Q: What chemical problem does this site pose? The target is a glutaredoxin from Bacillaceae, and the binder is an antibody Fv with a heavy and a light chain.
Target sequence: MKNVKLYTQPACPPCEFVKNYFQMHEITYELLNIKENTAARNELINEHQSMSTPTIVIDGEVIIGFEKERIDELLEITS
Starting binder, VH then VL: VH: QVQLLESGAVLARPGTSVKISCKASGFTSTYYKDHWVKQRPGQGLEWIGGNSDEVGKWMYDPKFQGRVTITADTSTSTVFMELSSLRSEDTAVYYCARSQLDGLAYWGQGTLVTVSS VL: DIQMTQSPSSLSASVGDRVTITCKASQDIDDILSWYQQKPEKAPKSLIYYAVNLLDGVPSRFSGSGSGTDYTLTISSLQPEDFATYYCLQGYTDPLTFGGGTKVEIK

Backbone model:
């Protein structure tokens, strides 16, 4: 079981792309909107040292932006 | 090597329009909002407009409403600002900027627009 | 619209001095405040975002503090290269609004 977090913000097309990608591959994840959730925003900045959305954290591995090959490897997605 | 590169300086007559461009390069596949900022000679920074929280919509400061239009060409990663009905107070440097987490992290070099009176 | 009142409008200080610049917002902006440095004839450079977070490459003598409506930029030991104009910006709501700027002159 992978622990997957997806940090987003409103009106973020690449964030919507990642949501759709995870849904297509039936990935269970925690959706964290940094505009609505101050704790998630602080976590993104301070814990993950990221200034960007989407940011994806898979079992503690931080991925900034949609890096498909790295995401597929960590989530064991085959195509 | 992220860069915002603006088009060259413009000399314009009152009552005409100017359109300036801002080409983005080297940016990752993350989300950025695009903004335009005005600075008159010897004066402070003024936000003109930028992306709204609604996809595909631009927000403008009311004092520029009706004279400014921001557009984008995603195929060339270029954002444009057109200012119409030019006046002498429009003489300024115009910066494009790109925000991350609600801060203007990246700036173009500025485009000087001079409106001859 | 949110009004950003920045003070002082200018100051003179000696190398090594501690400098503080304040911005007061007309309403709570939830720490969504950024600080910029601008040298003559140059584009602004981002220093601090979300009130307290330094961008990479910004010298540690710069720091931000504050919350709610009151925010401060501090330069702990002023250096000759810190001669510039400093601006705050609220990013909480549109239209985004800058403070009026603070010109720092090295005495």
């Amino acid at each position: 079981m992978k622990n997957v977090k997806l940090y987003t913000q409103p009106a973020c097309p690449p964030c919507e792309f990642v949501k759709n990608y995870f849904q297509m591959h039936e990935i269970t994840y925690e959706l964290l909107n940094i505009k609505e959730n101050t704790a998630a925003r602080n976590e993104l900045i301070n814990e993950h040292q990221s200034m960007s959305t989407p940011t994806i954290v898979i079992d503690g591995e931080v991925i900034i932006g949609f890096e498909k090959e790295r995401i597929d490897e960590l989530l064991e997605i085959t195509s | 090597q992220v860069q915002l590169l603006e088009s060259g300086a413009v000399l314009a007559r009152p009552g005409t329009s100017v359109k300036i461009s801002c080409k983005a390069s080297g940016f990752t596949s993350t989300y950025y909002k695009d903004h335009w900022v005005k600075q008159r000679p010897g004066q402070g920074l003024e936000w003109i407009g930028g992306n709204s929280d609604e996809v595909g919509k631009w927000m403008y400061d009311p004092k520029f409403q009706g004279r400014v239009t921001i557009t984008a060409d995603t195929s060339t990663s270029t954002v444009f600002m057109e200012l119409s009905s030019l006046r002498s107070e429009d003489t300024a440097v115009y910066y494009c900027a790109r925000s991350q987490l609600d801060g203007l992290a990246y700036w173009g070099q500025g485009t000087l627009v001079t409106v001859s009176s | 619209d949110i009004q950003m009142t920045q003070s002082p409008s200018s100051l003179s200080a000696s190398v090594g001095d501690r400098v503080t610049i304040t911005c007061k917002a007309s309403q709570d902006i939830d720490d969504i405040l950024s600080w910029y440095q601008q040298k003559p004839e140059k584009a602004p450079k981002s220093l601090i975002y979300y009130a307290v977070n330094l961008l990479d490459g910004v010298p540690s003598r710069f720091s931000g503090s504050g919350s709610g409506t009151d925010y401060t930029l501090t330069i702990s030991s002023l250096q000759p290269e810190d001669f510039a104009t400093y601006y705050c910006l609220q990013g909480y709501t549109d239209p985004l609004t800058f403070g009026g700027g603070t010109k720092v002159e090295i005495k």

A: The surface is mixed. Pro13, Pro14, Ile45 and Met51 offer nonpolar contact, Lys35 and Arg41 carry positive charge, and Ser52 and Thr53 are polar. A binder has to cover the first group without leaving the others unpaired. Glutaredoxins are small redox enzymes, and Cys12 lies in the Cys-Pro-Pro-Cys active-site motif. Here H: and L: mark the binder's heavy and light chains, numbered sequentially; residues without a prefix belong to the target. Structures and outcomes alike are computed, not measured, so every effect on binding is a prediction.

Q: Take two mutations together: H:leucine 101 to tyrosine, in the third heavy loop (CDR-H3), and L:tyrosine 50 to glutamine, in CDR-L2. What happens?

A: The pair is predicted to impair binding severely, so the start remains the best design so far. H:Leu101 packs against Ile45 and Met51, and L:Tyr50 against Arg41 and Ile45. With both changed, the model no longer places the binder confidently, leaving no new contacts to read. Glutamine's polarity may suit Ile45 poorly, but the two effects can't be separated here.

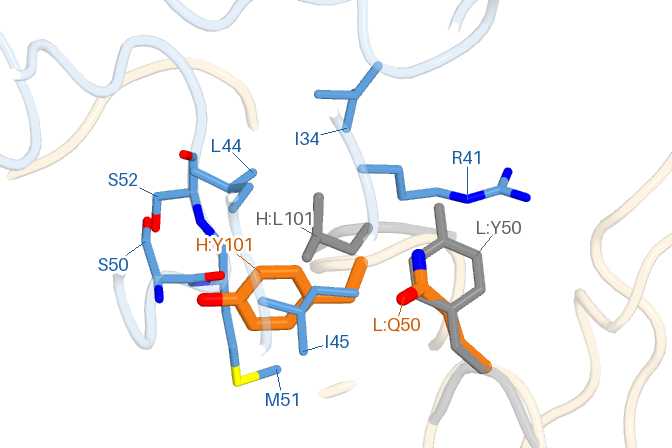
H:leucine 101 to tyrosine and L:tyrosine 50 to glutamine, laid onto the earlier design's pose, with old side chains gray, new ones orange and target residues, including Arg41, Ile45 and Met51, blue. In every panel, a dashed line is a polar contact in that particular model; only those that persist from model to model count as bonds in the text.

Q: What about H:leucine 101 to serine alone?

A: It is strongly disfavored by the calculation and is not kept. Leucine's contact with Ile45 and Met51 has no confident replacement. Serine is small and polar, so it probably can't fill the nonpolar role leucine plays here.

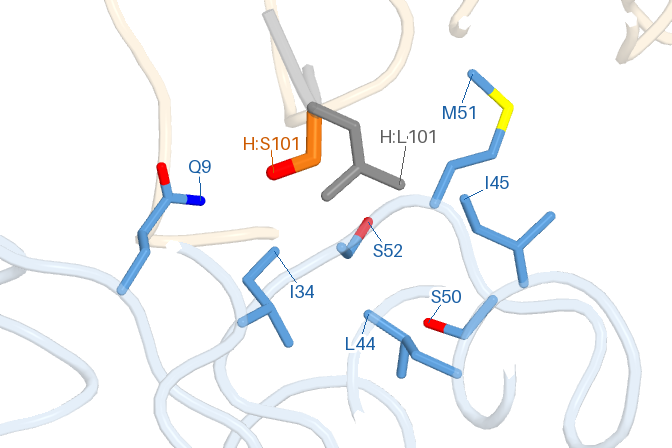
H:leucine 101 to serine, laid onto the earlier design's pose, near target residues Leu44, Ile45 and Met51.

Q: Next, L:asparagine 53 to tyrosine, also in CDR-L2?

A: The calculation sees essentially no change, and the mutation is not carried forward. Asparagine only grazes Ile45 and Asn46; tyrosine packs against both and hydrogen-bonds to Asn42. Elsewhere, H:Gln100 gains a hydrogen bond to the backbone of Met51, and H:Leu101 reaches Leu44. The contacts don't explain why these additions bring no predicted gain.

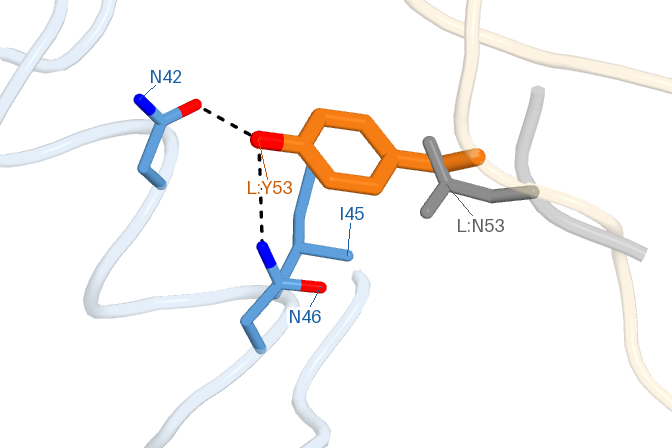
L:asparagine 53 to tyrosine, with target residues Asn42, Ile45 and Asn46.

Q: And H:leucine 101 to arginine?

A: This is expected to hurt badly, and the best design so far stands. The leucine packing on Ile45 and Met51 is again lost, with no reliable placement of the variant. Arginine is long enough to reach, but its charge is probably a poor match for nonpolar neighbors.

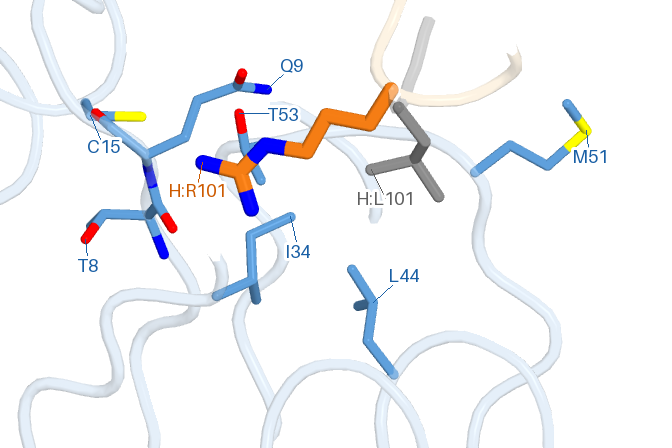
H:leucine 101 to arginine, laid onto the earlier design's pose, near target residues Leu44 and Met51.

Q: Now two neighbors in CDR-H1: H:threonine 30 to serine and H:tyrosine 31 to phenylalanine?

A: The modelled interface improves, and both mutations are carried forward. H:Thr30 packs on Ser52, Thr53 and Ile64; serine instead hydrogen-bonds to Ser52. H:Tyr31 packs on Gln9, Ala11, Cys12, Pro13 and Pro14, and has hydrogen bonds to the backbones of Ala11 and Thr53. Phenylalanine gives up those bonds and the Gln9 contact but keeps the rest. New contacts include H:Asp53 on Pro10 and a hydrogen bond from L:Asp30 to Thr38. An aromatic ring without a hydroxyl may suit the proline-rich surface, though this design doesn't separate the two mutations.

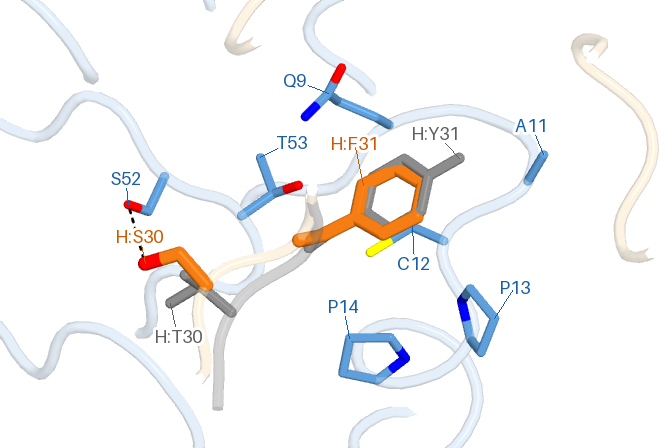
H:threonine 30 to serine and H:tyrosine 31 to phenylalanine, with target residues Ala11, Cys12, Pro13, Pro14 and Ser52.

Q: To that design, add H:glycine 103 to histidine, in CDR-H3?

A: It is predicted to improve binding, and histidine is kept. Glycine makes no steady contact with the target, while histidine only brushes Met51. So slight a contact doesn't account for the gain, and its cause remains open.

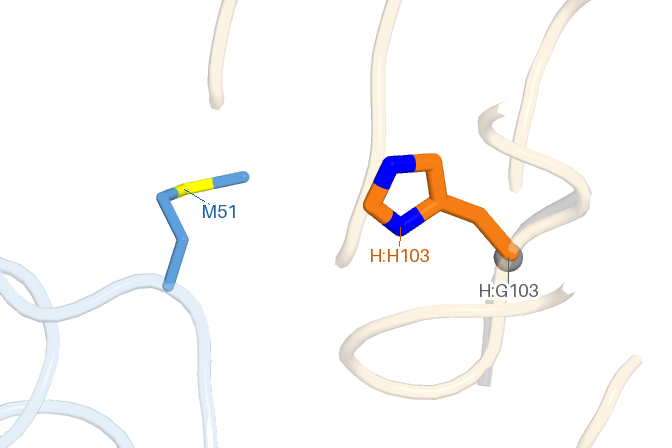
H:glycine 103 to histidine, with target residue Met51.

Q: L:tyrosine 50 to leucine?

A: The modelled interface deteriorates sharply, and tyrosine stays. Leucine still packs on Arg41 but loses Ile45, and H:Gln100 loses its hydrogen bond to the backbone of Met51. Leucine is nonpolar too, so the likely shortfall is the broad aromatic ring.

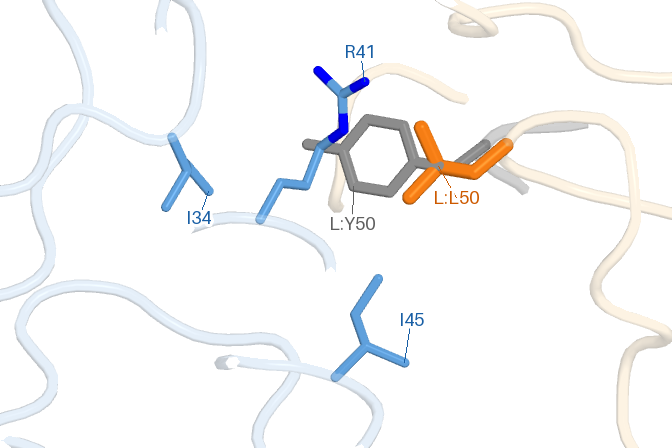
L:tyrosine 50 to leucine, with target residues Arg41 and Ile45.

Q: H:serine 29 to phenylalanine in CDR-H1, together with H:alanine 105 to serine in CDR-H3?

A: The pair is disfavored by the calculation and is dropped. H:Ser29 scarcely meets Pro14, whereas phenylalanine packs on Pro14, Phe17, Gly65 and Phe66. Residue H:105 has no steady contact either way. Meanwhile H:Ser30 loses its hydrogen bond to Ser52, H:Phe31 its packing on Pro14, and H:Gln100 its bond to the Met51 backbone. The bulky new ring may be displacing better contacts, although two mutations are in play.

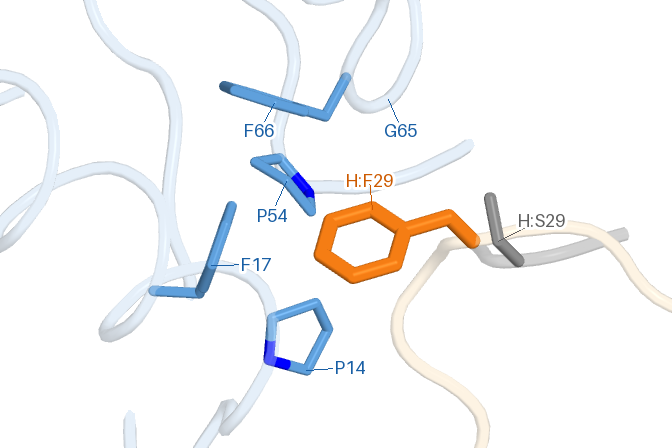
H:serine 29 to phenylalanine, with target residues Pro14, Phe17, Gly65 and Phe66.

Q: On the light chain, L:aspartate 31 to glutamate in CDR-L1 with L:tyrosine 49 to aspartate, a framework position?

A: Together they are predicted to impair binding greatly, so neither is adopted. L:Asp31 lies at the edge of Arg41, and L:Tyr49 packs on Ile45 and Met51. The variant has no confident placement. Glutamate preserves the charge at 31, while aspartate puts a charge where an aromatic ring met nonpolar side chains. That makes position 49 the likelier culprit, but the pair doesn't prove it.

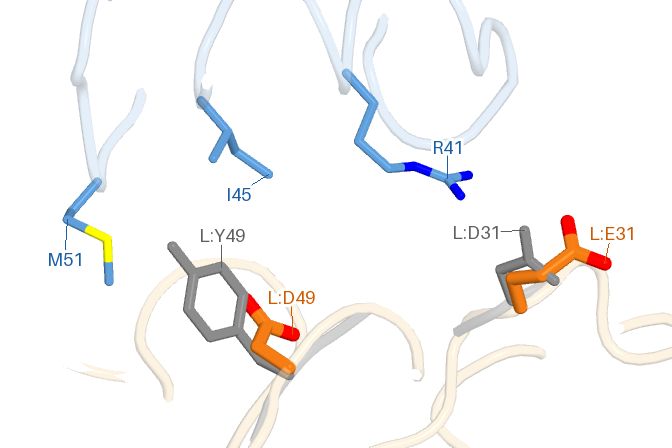
L:aspartate 31 to glutamate and L:tyrosine 49 to aspartate, laid onto the earlier design's pose, near target residues Arg41, Ile45 and Met51.

Q: H:serine 30 to histidine along with H:leucine 101 to phenylalanine?

A: The two come out about level with the best design so far, which is retained. Histidine keeps the hydrogen bond to Ser52 and adds packing there. Phenylalanine covers more than leucine did, including Ile34, Leu44, Ile45 and Met51, and H:Asp53 forms a salt bridge with Lys35. Against that, H:Gln100 stops packing on Met51, and H:Phe31 loses Gln9 and its backbone bond with Thr53. Gains and losses may offset each other; at least, a nonpolar ring at 101 looks tolerable in this pairing.

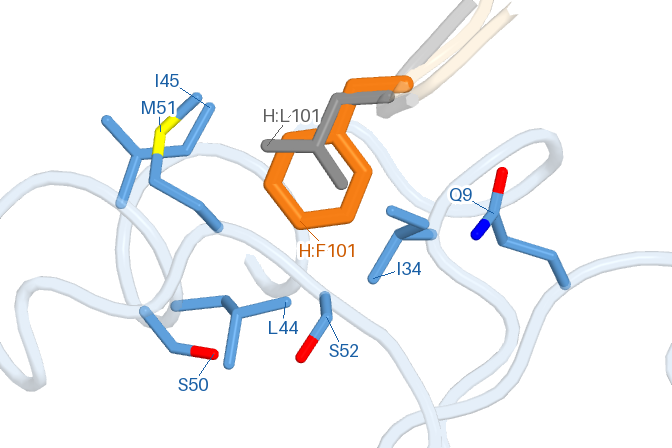
H:leucine 101 to phenylalanine, with target residues Ile34, Leu44, Ile45 and Met51.

Q: H:valine 55 to isoleucine in CDR-H2, with L:tyrosine 49 to lysine?

A: This pair is expected to hurt, and it goes no further. Isoleucine packs on Ala11 and Pro13 just as valine does. Lysine keeps Ile45 but loses Met51, and H:Phe31 loses its backbone bond with Thr53, while H:Leu101 gains Ser52. Replacing an aromatic ring with a flexible, charged chain is the more plausible cause, though not an isolated one.

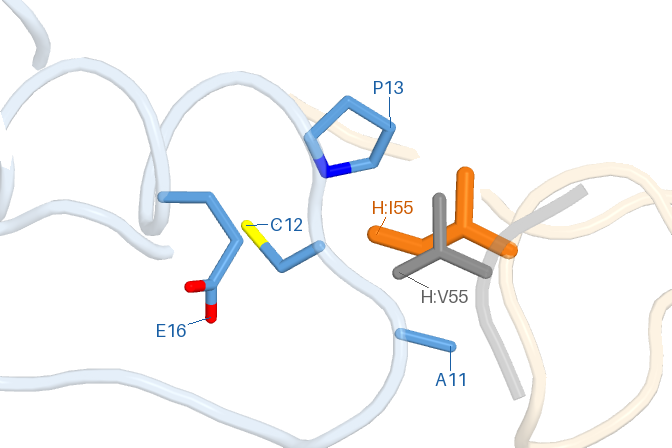
H:valine 55 to isoleucine, with target residues Ala11 and Pro13.

Q: H:aspartate 53 to valine in CDR-H2 and L:aspartate 31 to glutamine?

A: The calculation favors this design, and both mutations are carried forward. H:Asp53 packs on Pro10; valine merely touches Ala11. L:Asp31 skims Arg41, and glutamine skims Thr38 as well. The hydrogen bond from H:Ser30 to Ser52 and the backbone bond between H:Phe31 and Thr53 both disappear. On contacts alone a gain isn't obvious, and it can't be assigned to either mutation.

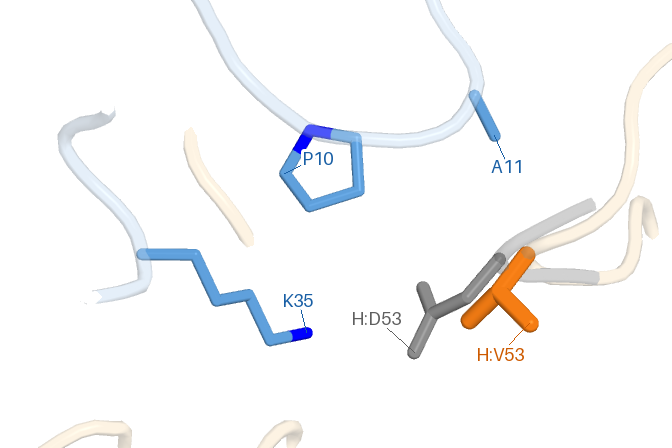
H:aspartate 53 to valine, with target residues Pro10, Ala11 and Lys35.

Q: H:serine 29 to phenylalanine again, now with H:valine 55 to proline?

A: The modelled interface deteriorates, so both are left out. H:Ser29 now has no steady contact; phenylalanine packs on Pro14, Phe17, Pro54, Gly65 and Phe66. At 55, valine's packing on Ala11 and Pro13 shrinks to a slight touch on Ala11. That loss may contribute, but the share of each mutation is unknown.

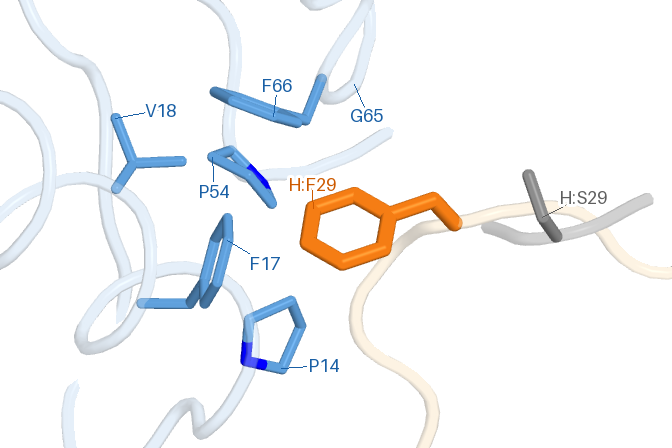
H:serine 29 to phenylalanine, with target residues Pro14, Phe17, Pro54 and Phe66.

Q: H:serine 30 back to threonine, by itself?

A: Predicted binding is essentially unchanged, and serine stays. Serine lightly touches Ser52, and threonine packs on it. The two side chains are similar in size and polarity, which fits the small effect.

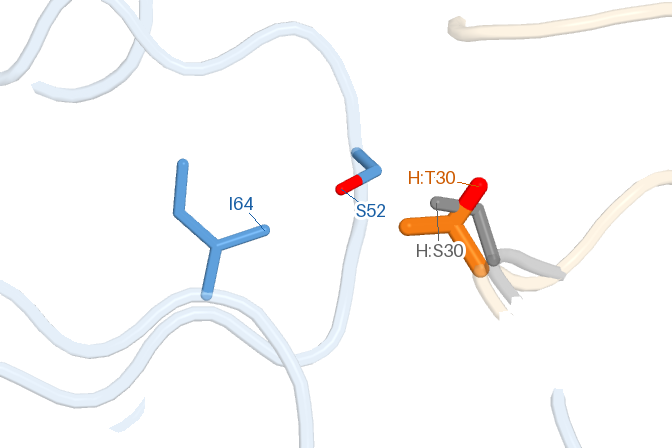
H:serine 30 to threonine, with target residues Ser52 and Ile64.

Q: And that same threonine combined with H:serine 29 to phenylalanine?

A: The combination is predicted to impair binding and is not kept. Threonine again packs on Ser52, and phenylalanine on Pro14, Phe17, Gly65 and Phe66. Since threonine alone is neutral in this same background, the phenylalanine, or its pairing with threonine, is the probable cause. Its extra contacts evidently don't pay off in the prediction.

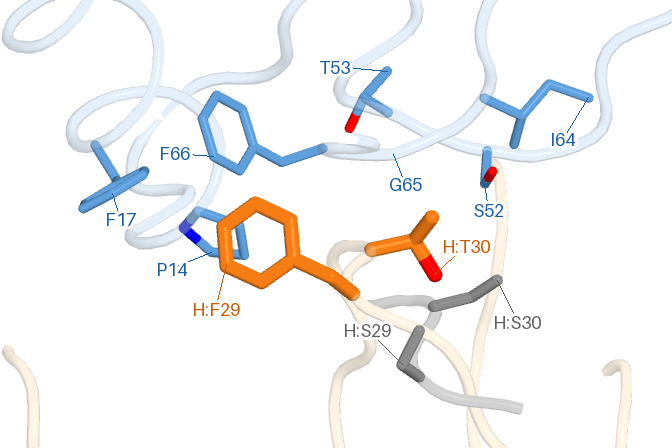
H:serine 29 to phenylalanine and H:serine 30 to threonine, with target residues Pro14, Phe17, Ser52 and Phe66.

Q: Which design finishes as the best?

A: The one carrying H:Ser30, H:Phe31, H:Val53, H:His103 and L:Gln31. The calculation favors it over the start by a large margin, with moderate confidence in the modelled interface.
Final binder, VH then VL: VH: QVQLLESGAVLARPGTSVKISCKASGFTSSFYKDHWVKQRPGQGLEWIGGNSVEVGKWMYDPKFQGRVTITADTSTSTVFMELSSLRSEDTAVYYCARSQLDHLAYWGQGTLVTVSS VL: DIQMTQSPSSLSASVGDRVTITCKASQDIDQILSWYQQKPEKAPKSLIYYAVNLLDGVPSRFSGSGSGTDYTLTISSLQPEDFATYYCLQGYTDPLTFGGGTKVEIK

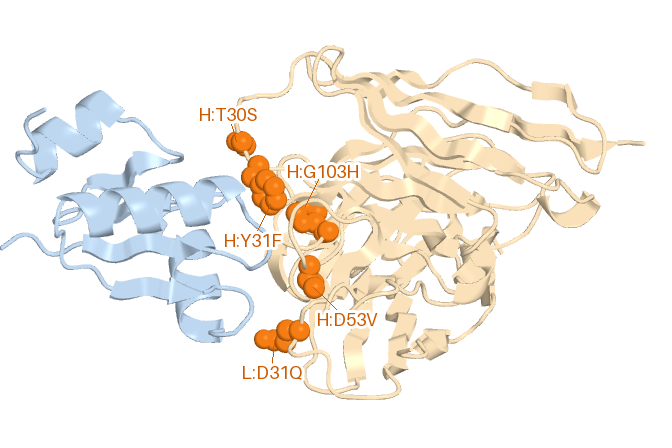
The whole final complex, with the target pale blue, the binder pale orange and the side chains that differ from the start shown as orange spheres.

Q: So what does this target want from a binder?

A: The predictions favor a nonpolar core. At H:101, leucine serves well and phenylalanine looks tolerable, while serine and arginine are strongly disfavored. L:Tyr50 should stay aromatic: leucine alone is costly. L:Tyr49 is best left as tyrosine too, since both designs that put a charge there do worse, though each carries a second mutation. H:Phe31 covers Ala11, Cys12 and the two prolines, and the design that introduces it improves. H:Val55 packs on Ala11 and Pro13, and neither design that changes it helps.

Around that core, charge needs an answer. In the final model H:Asp102 pairs with Lys35 and L:Asp30 with Arg41; neither was varied, so keeping them is a sensible default rather than a tested rule. H:30 accepts serine or threonine. Avoid phenylalanine at H:29, which appears only in designs that do worse despite its added contacts. That is the broader caution: more contact doesn't by itself mean better predicted binding.